A nanobody against the YrbA protein

A tyrosine on a helix of YrbA, a protein from a Gammaproteobacteria bacterium, lay amid the site studied here, with strands and loops alongside. The binder was a 120-residue nanobody, numbered sequentially rather than by an antibody scheme. All structures and binding effects came from computation, not experiment.

Target sequence: MSPEDVKKLIEDGVEGAEAIISGEGCSLEATIISDVFEGKSMLAEQKMVYATVNHLIQSGELHALGIKAYTQAEWDEQQGG

Starting nanobody: EVQLVESGGGLVQAGGSLRLSCAASGFISNIANAYWYRQAPGKEREWVAAIILEDMTGYADSVKGRFTISRDNSKNTVYLQMNSLKPEDTAVYYCNVKVFGSRRGRRSYWGQGTQVTVSS

In silico complex, binder last:
Amino acid sequence: MSPEDVKKLIEDGVEGAEAIISGEGCSLEATIISDVFEGKSMLAEQKMVYATVNHLIQSGELHALGIKAYTQAEWDEQQGG
Amino acid sequence: EVQLVESGGGLVQAGGSLRLSCAASGFISNIANAYWYRQAPGKEREWVAAIILEDMTGYADSVKGRFTISRDNSKNTVYLQMNSLKPEDTAVYYCNVKVFGSRRGRRSYWGQGTQVTVSS
Repeated sequence: MSPEDVKKLIEDGVEGAEAIISGEGCSLEATIISDVFEGKSMLAEQKMVYATVNHLIQSGELHALGIKAYTQAEWDEQQGG
Repeated sequence: EVQLVESGGGLVQAGGSLRLSCAASGFISNIANAYWYRQAPGKEREWVAAIILEDMTGYADSVKGRFTISRDNSKNTVYLQMNSLKPEDTAVYYCNVKVFGSRRGRRSYWGQGTQVTVSS
């Protein structure tokens, strides 16, 4: 399992998402940008993302995945005006 | 501030069982994910088990089928049931929890560790 595999799984499974993966080995962090997050609870966002990689969690290939979620507008604000 | 207190460690004979607890103190809004790690003397810390959100679980191959991670949200407590213990399981066990915060970040907290010693 590679960070690129995790990126692709998230982007394929979360509507409109761009995922930026950091970290090494089996413990990764994902920054995810998608307007699908608008109006969703944090639990709903987390469930949506973890569902894309659940098989890797269950197999033990992925030990931990941190999640930072942004809408496009929120991401643009973080990048400055 | 969240503080974590592990308990339930001790000395046990091979084949025995222990249940570790990791209780969050102070105000916490919600435990999102919880993990158990262990570190034997002279070795690197290794991942043992994870529980993600309510019920997504994963285990290291060396403990699969013998250990069970669980949580009780009403008590803000995470557990590790360890059965069929082997001398190789001897280590300091640490819990790690990640709590819900903002969508862009989570706070991560570690316990102080609890010693598990399995004698042959």

That tyrosine, target Y50, formed a hydrogen bond with binder N33 in CDR1 and lay against I52, L53 and M56 of CDR2. CDR3 reached target M42, L43, E45, A69, Y70 and E74. Each mutant was compared with the parent sequence, meaning the best design up to that point.

The first mutant was A50G+F100L. In CDR2, A50 had grazed target H63, while F100 in CDR3 had rested on target M42 and L43. The pair ranked worse. G50 had no lasting contact, L100 met target M42 and Q46, and binder L53 lost target L43. Thinner cover of that leucine may have mattered, though neither replacement was tested alone.

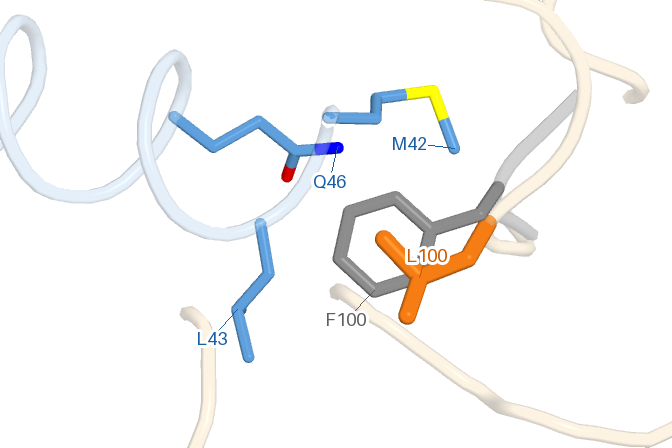
F100L with target M42, L43 and Q46; close-ups show the old side chain in gray, the new in orange and target residues in blue. Here and below, any dashes link polar atoms that lie close in one sampled model; the text follows the consensus of the predictions, so the two can differ.

S102Y enlarged a CDR3 serine that had brushed target M42. The replacement was computed to be unfavorable. The mutant could not be placed reliably, so any difficulty in accommodating the ring remained conjecture.

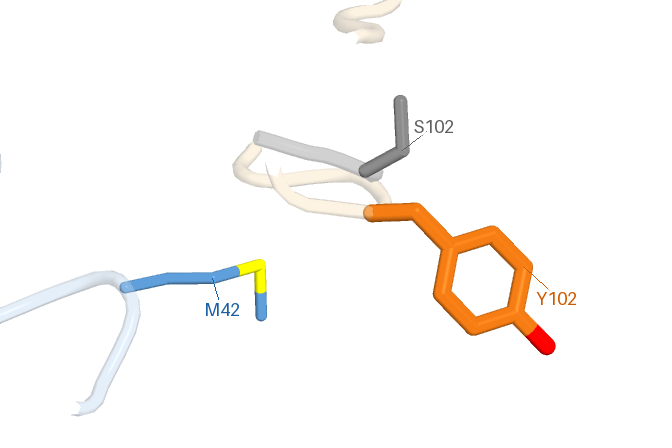
S102Y beside target M42.

R103M changed a CDR3 arginine that formed salt bridges with target E45 and E74 and a main-chain hydrogen bond with target A69. The modelled interface deteriorated. M103 only skimmed target M42, and binder L53 lost target L43. Methionine offered length without charge, and presumably could not hold the loop against the glutamates.

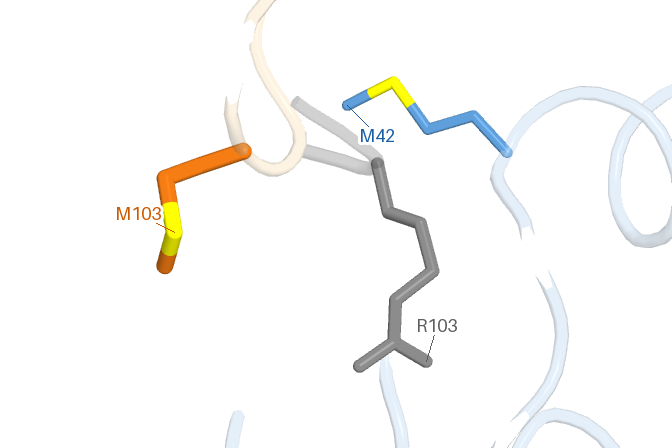
R103M near target M42, with the old binder overlaid on the new pose.

A32R+K98H altered CDR1 and CDR3 residues that had no persistent contact with the target. This mutant ranked better and became the parent sequence. R32 lay along target L43 and Q46 and hydrogen-bonded to Q46, while H98 made no lasting contact and binder L53 gave up target L43. Arginine's hydrocarbon stem and polar tip plausibly suited this mixed patch, although the gain belonged to the pair.

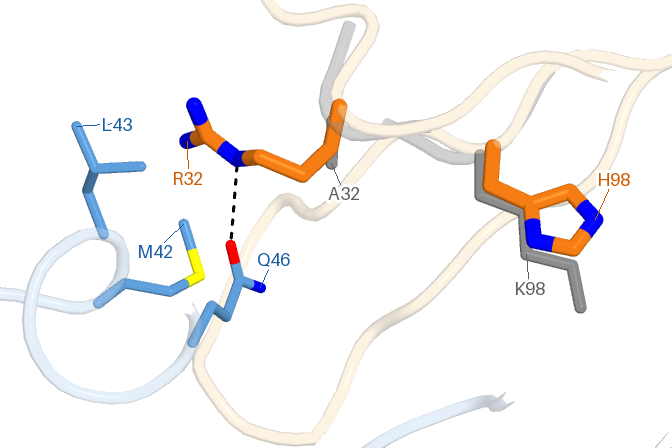
A32R+K98H with target M42, L43 and Q46.

N33Q added a methylene to the CDR1 amide that hydrogen-bonded to target Y50. The change was expected to hurt. Q33 kept that bond and added one to the backbone of target L65, so the contacts alone did not explain the result.

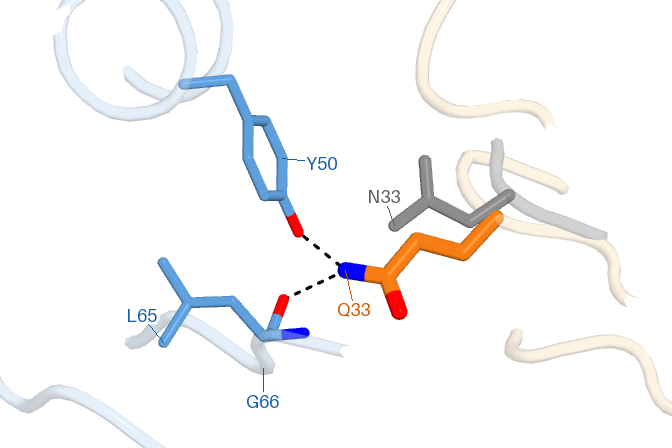
N33Q with target Y50, L65 and G66.

L53N placed an amide where a CDR2 leucine had nestled against target Q46, K47 and Y50. It ranked far worse, and no dependable binding geometry emerged. Leucine had probably shielded the tyrosine ring and the nonpolar stems of its neighbors, a task ill suited to asparagine.

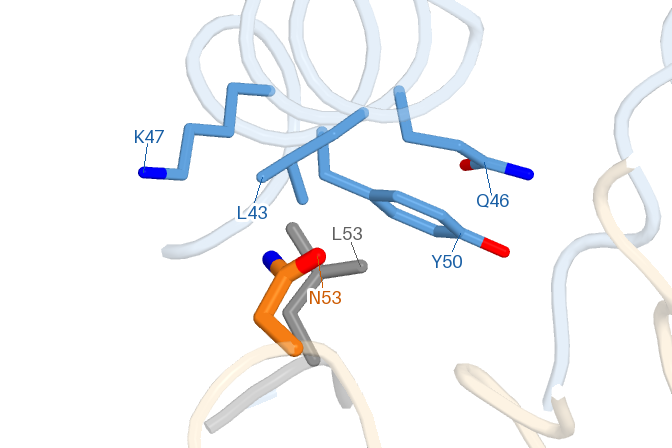
L53N with target L43, Q46, K47 and Y50.

R103I+R106S exchanged two CDR3 arginines. R103 had engaged target M42, E45, A69 and E74, and R106 had formed a salt bridge with target E29. The combination was computed to be strongly unfavorable, and the nanobody's placement became uncertain. Loss of charge pairing was a likely cause, but the replacements could not be separated.

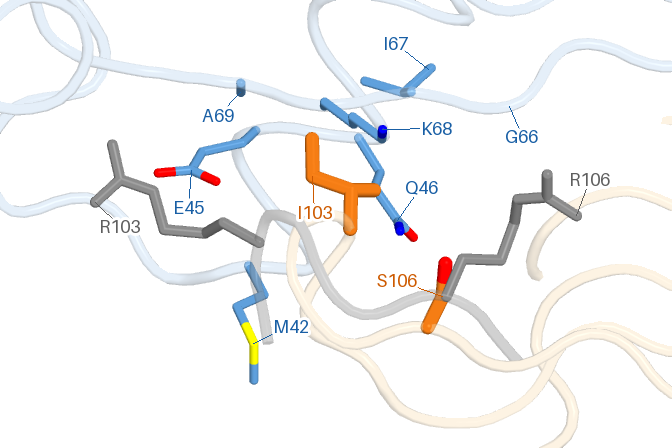
R103I+R106S with target M42, E45, Q46 and residues G66 to A69.

R106E reversed the charge of the CDR3 residue paired with target E29. The modelled interface improved, and the replacement was carried forward. E106 lost the salt bridge and made only glancing contact with target G66 and I67. These contacts did not account for the gain, though an acid might have been better suited to the vicinity of target K68.

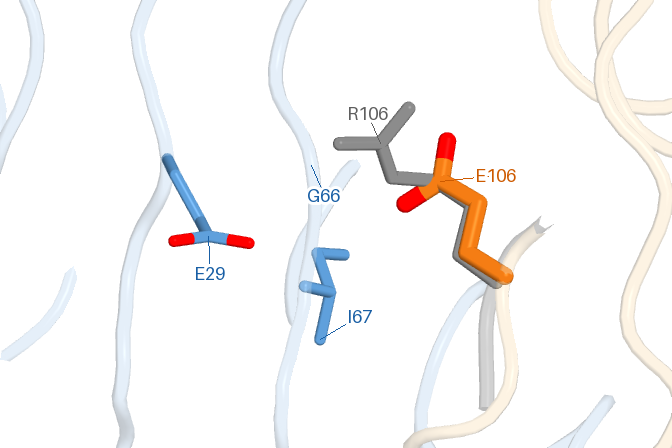
R106E with target E29, G66 and I67.

In A50P+R103K, proline replaced the CDR2 alanine near target H63, and lysine replaced the arginine bridging target E45 and E74. This mutant ranked far worse. P50 grazed target I57, while K103, despite its charge, held no stable contact. Binder K64 lost a hydrogen bond to the backbone of target S59, and binder R104 left target K68. Lysine may have been a poor substitute for the broad guanidinium group, or proline may have distorted its strand.

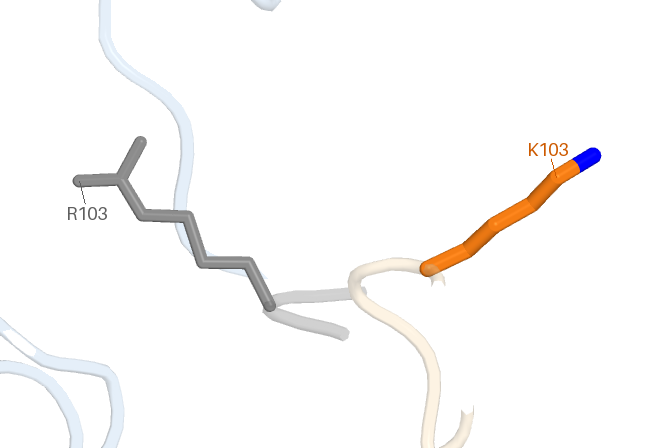
R103K, with the old binder overlaid on the new pose and no target residue near enough to draw.

S102G+E106S shortened two CDR3 residues, the first lightly touching target M42 and the second target G66 and I67. Together they were expected to hurt. G102 still brushed M42, but S106 lost touch, and binder R104 lost both target K68 and a hydrogen bond to the backbone of target A69. Either replacement could have loosened the loop.

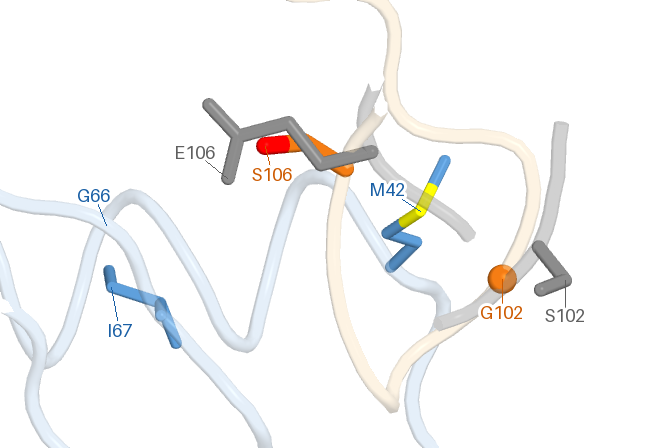
S102G+E106S with target M42, G66 and I67.

Y35F+A50Y removed the hydroxyl from a CDR1 tyrosine resting on target A64 and introduced a ring at the CDR2 alanine beside target H63. The modelled interface deteriorated sharply, leaving no trustworthy pose. Crowding at binder position 50 was conceivable, but so was a need for the hydroxyl.

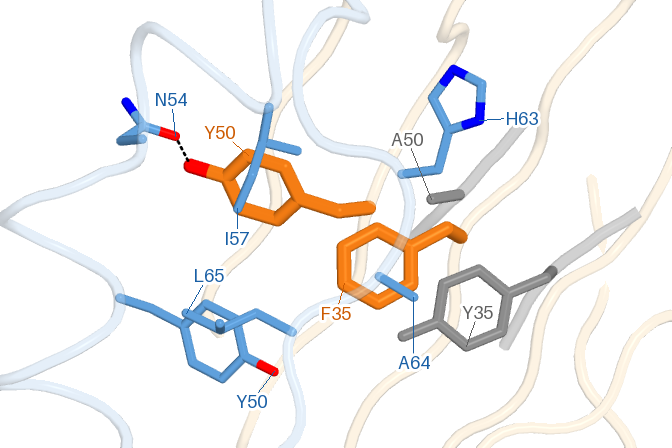
Y35F+A50Y with target Y50, N54, I57, H63, A64 and L65.

R32L substituted a purely nonpolar side chain for the CDR1 arginine that covered target L43 and hydrogen-bonded to target Q46. It ranked worse. L32 still leaned on Q46 but lost the bond and L43, and a new contact between binder M56 and target I57 did not compensate. This suggested that arginine's reach and polar tip both contributed.

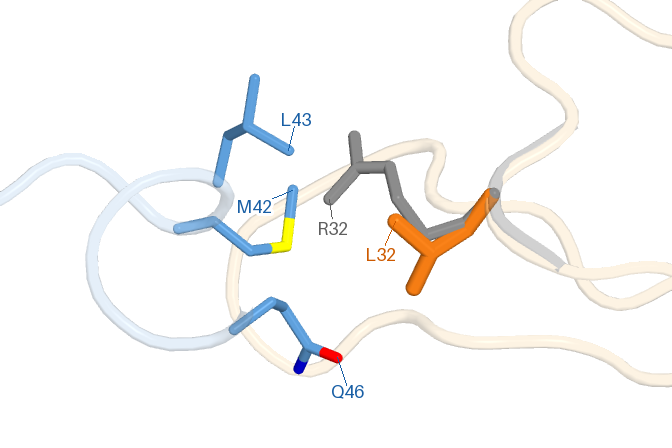
R32L with target M42, L43 and Q46.

T57S removed a methyl group from a CDR2 residue at the fringe of target I57 and Q58. The replacement was computed to be favorable and entered the parent sequence. S57 kept the same faint contacts, while binder R103 ceased to lie against target E45 but retained their salt bridge. No contact clearly explained the improvement.

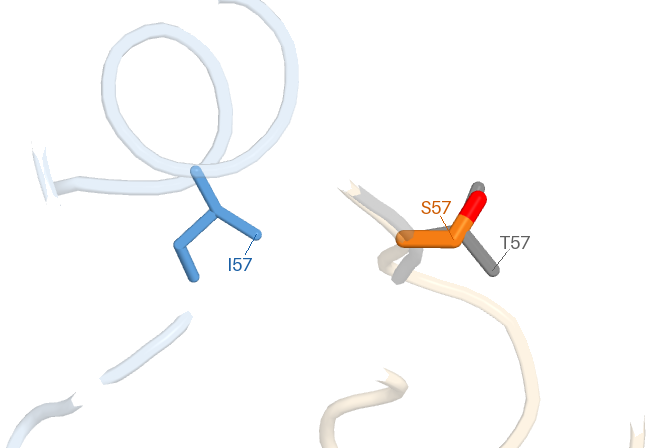
T57S beside target I57.

R103F put an aromatic ring in place of the CDR3 arginine, which now touched target M42, bridged target E45 and E74, and hydrogen-bonded to the backbones of target F37 and A69. The change was expected to hurt greatly. F103 found no lasting partner. Binder R104 took up target E45, binder F100 reached target M42, and binder R32 exchanged target L43 for a hydrogen bond to target Y50. This rearrangement apparently could not replace the arginine's polar network.

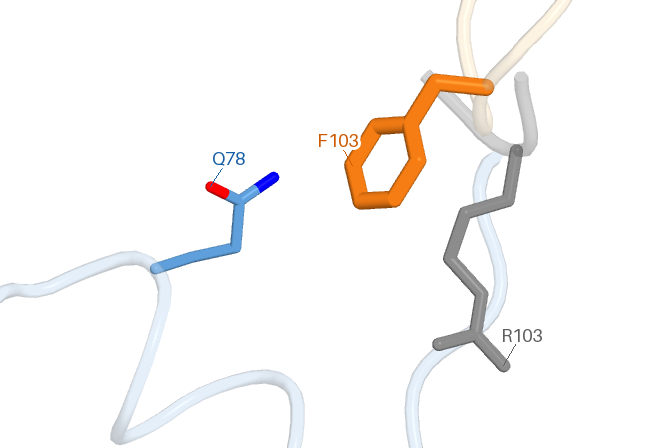
R103F near target Q78, with the old binder overlaid on the new pose.

S102L brought a branched hydrophobic group to the CDR3 serine bordering target M42. The mutant ranked far worse. L102 still only skimmed M42, and although binder F100 gained that methionine, binder R32 lost target L43 and binder R104 lost target K68. The added bulk seemed to disturb its neighbors without finding a pocket.

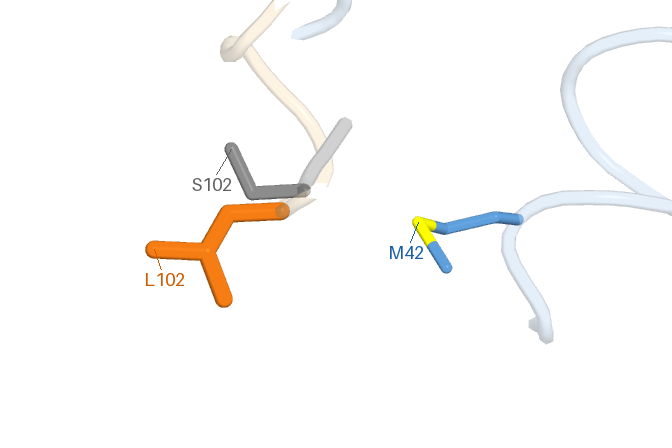
S102L beside target M42.

L53M+R103I changed the CDR2 leucine against target Q46, K47 and Y50, together with the CDR3 arginine paired with target E45 and E74. The modelled interface deteriorated markedly. M53 traded K47 for target L43, and I103 held no stable contact. Binder R32 also left target Q46, and binder R104 left target K68. Losing the arginine was the likelier cause, given the other mutants there, but methionine's effect was not isolated.

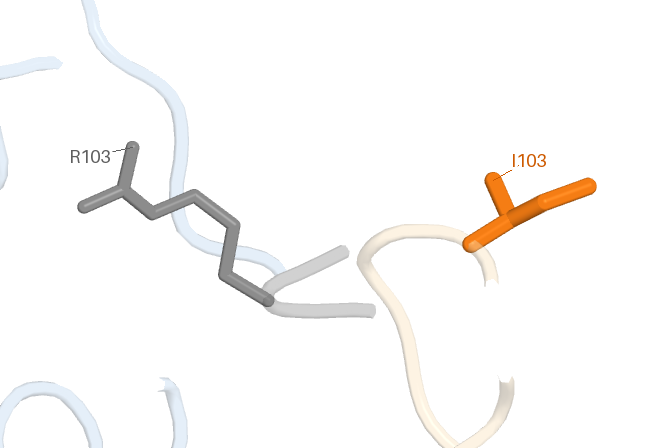
R103I, with the old binder overlaid on the new pose and no target residue near enough to draw.

The best design overall carried A32R+T57S+K98H+R106E. It ranked far better than the starting nanobody, and its interface was predicted with confidence. In this model, binder E106 hydrogen-bonded to the backbone of target I67.

Final nanobody: EVQLVESGGGLVQAGGSLRLSCAASGFISNIRNAYWYRQAPGKEREWVAAIILEDMSGYADSVKGRFTISRDNSKNTVYLQMNSLKPEDTAVYYCNVHVFGSRRGERSYWGQGTQVTVSS

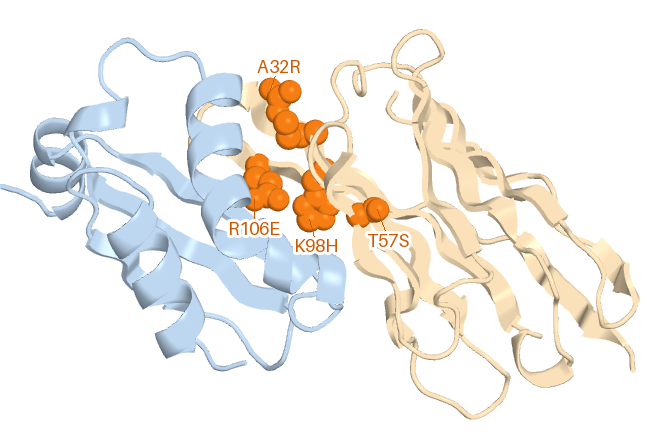
The final complex, with the target pale blue, the binder pale orange and side chains that differ from the start as orange spheres.

The predictions favored a binder that combined nonpolar cover of target Y50 with positive charge at target E45 and E74. Binder I52, L53 and M56 supplied the cover, and the short amide of N33 supplied a hydrogen bond to the tyrosine. Binder R103 paired with both glutamates, supported by R104 at target K68, Y70 and E74. Target L43 and Q46 suited a long side chain with a polar tip, as in binder R32. The aromatic binder residues Y35, W47 and F100 met target A64, H63 and Q46, respectively.

At the binder's margins, the models preferred serine at 57 and 102 and glutamate over arginine at 106. They discouraged bulk at 102, a longer amide at 33, asparagine at 53 and leucine at 32. Every mutant that replaced A50 or R103 also ranked worse, although only R103 was changed on its own, making that arginine the best-supported residue to preserve.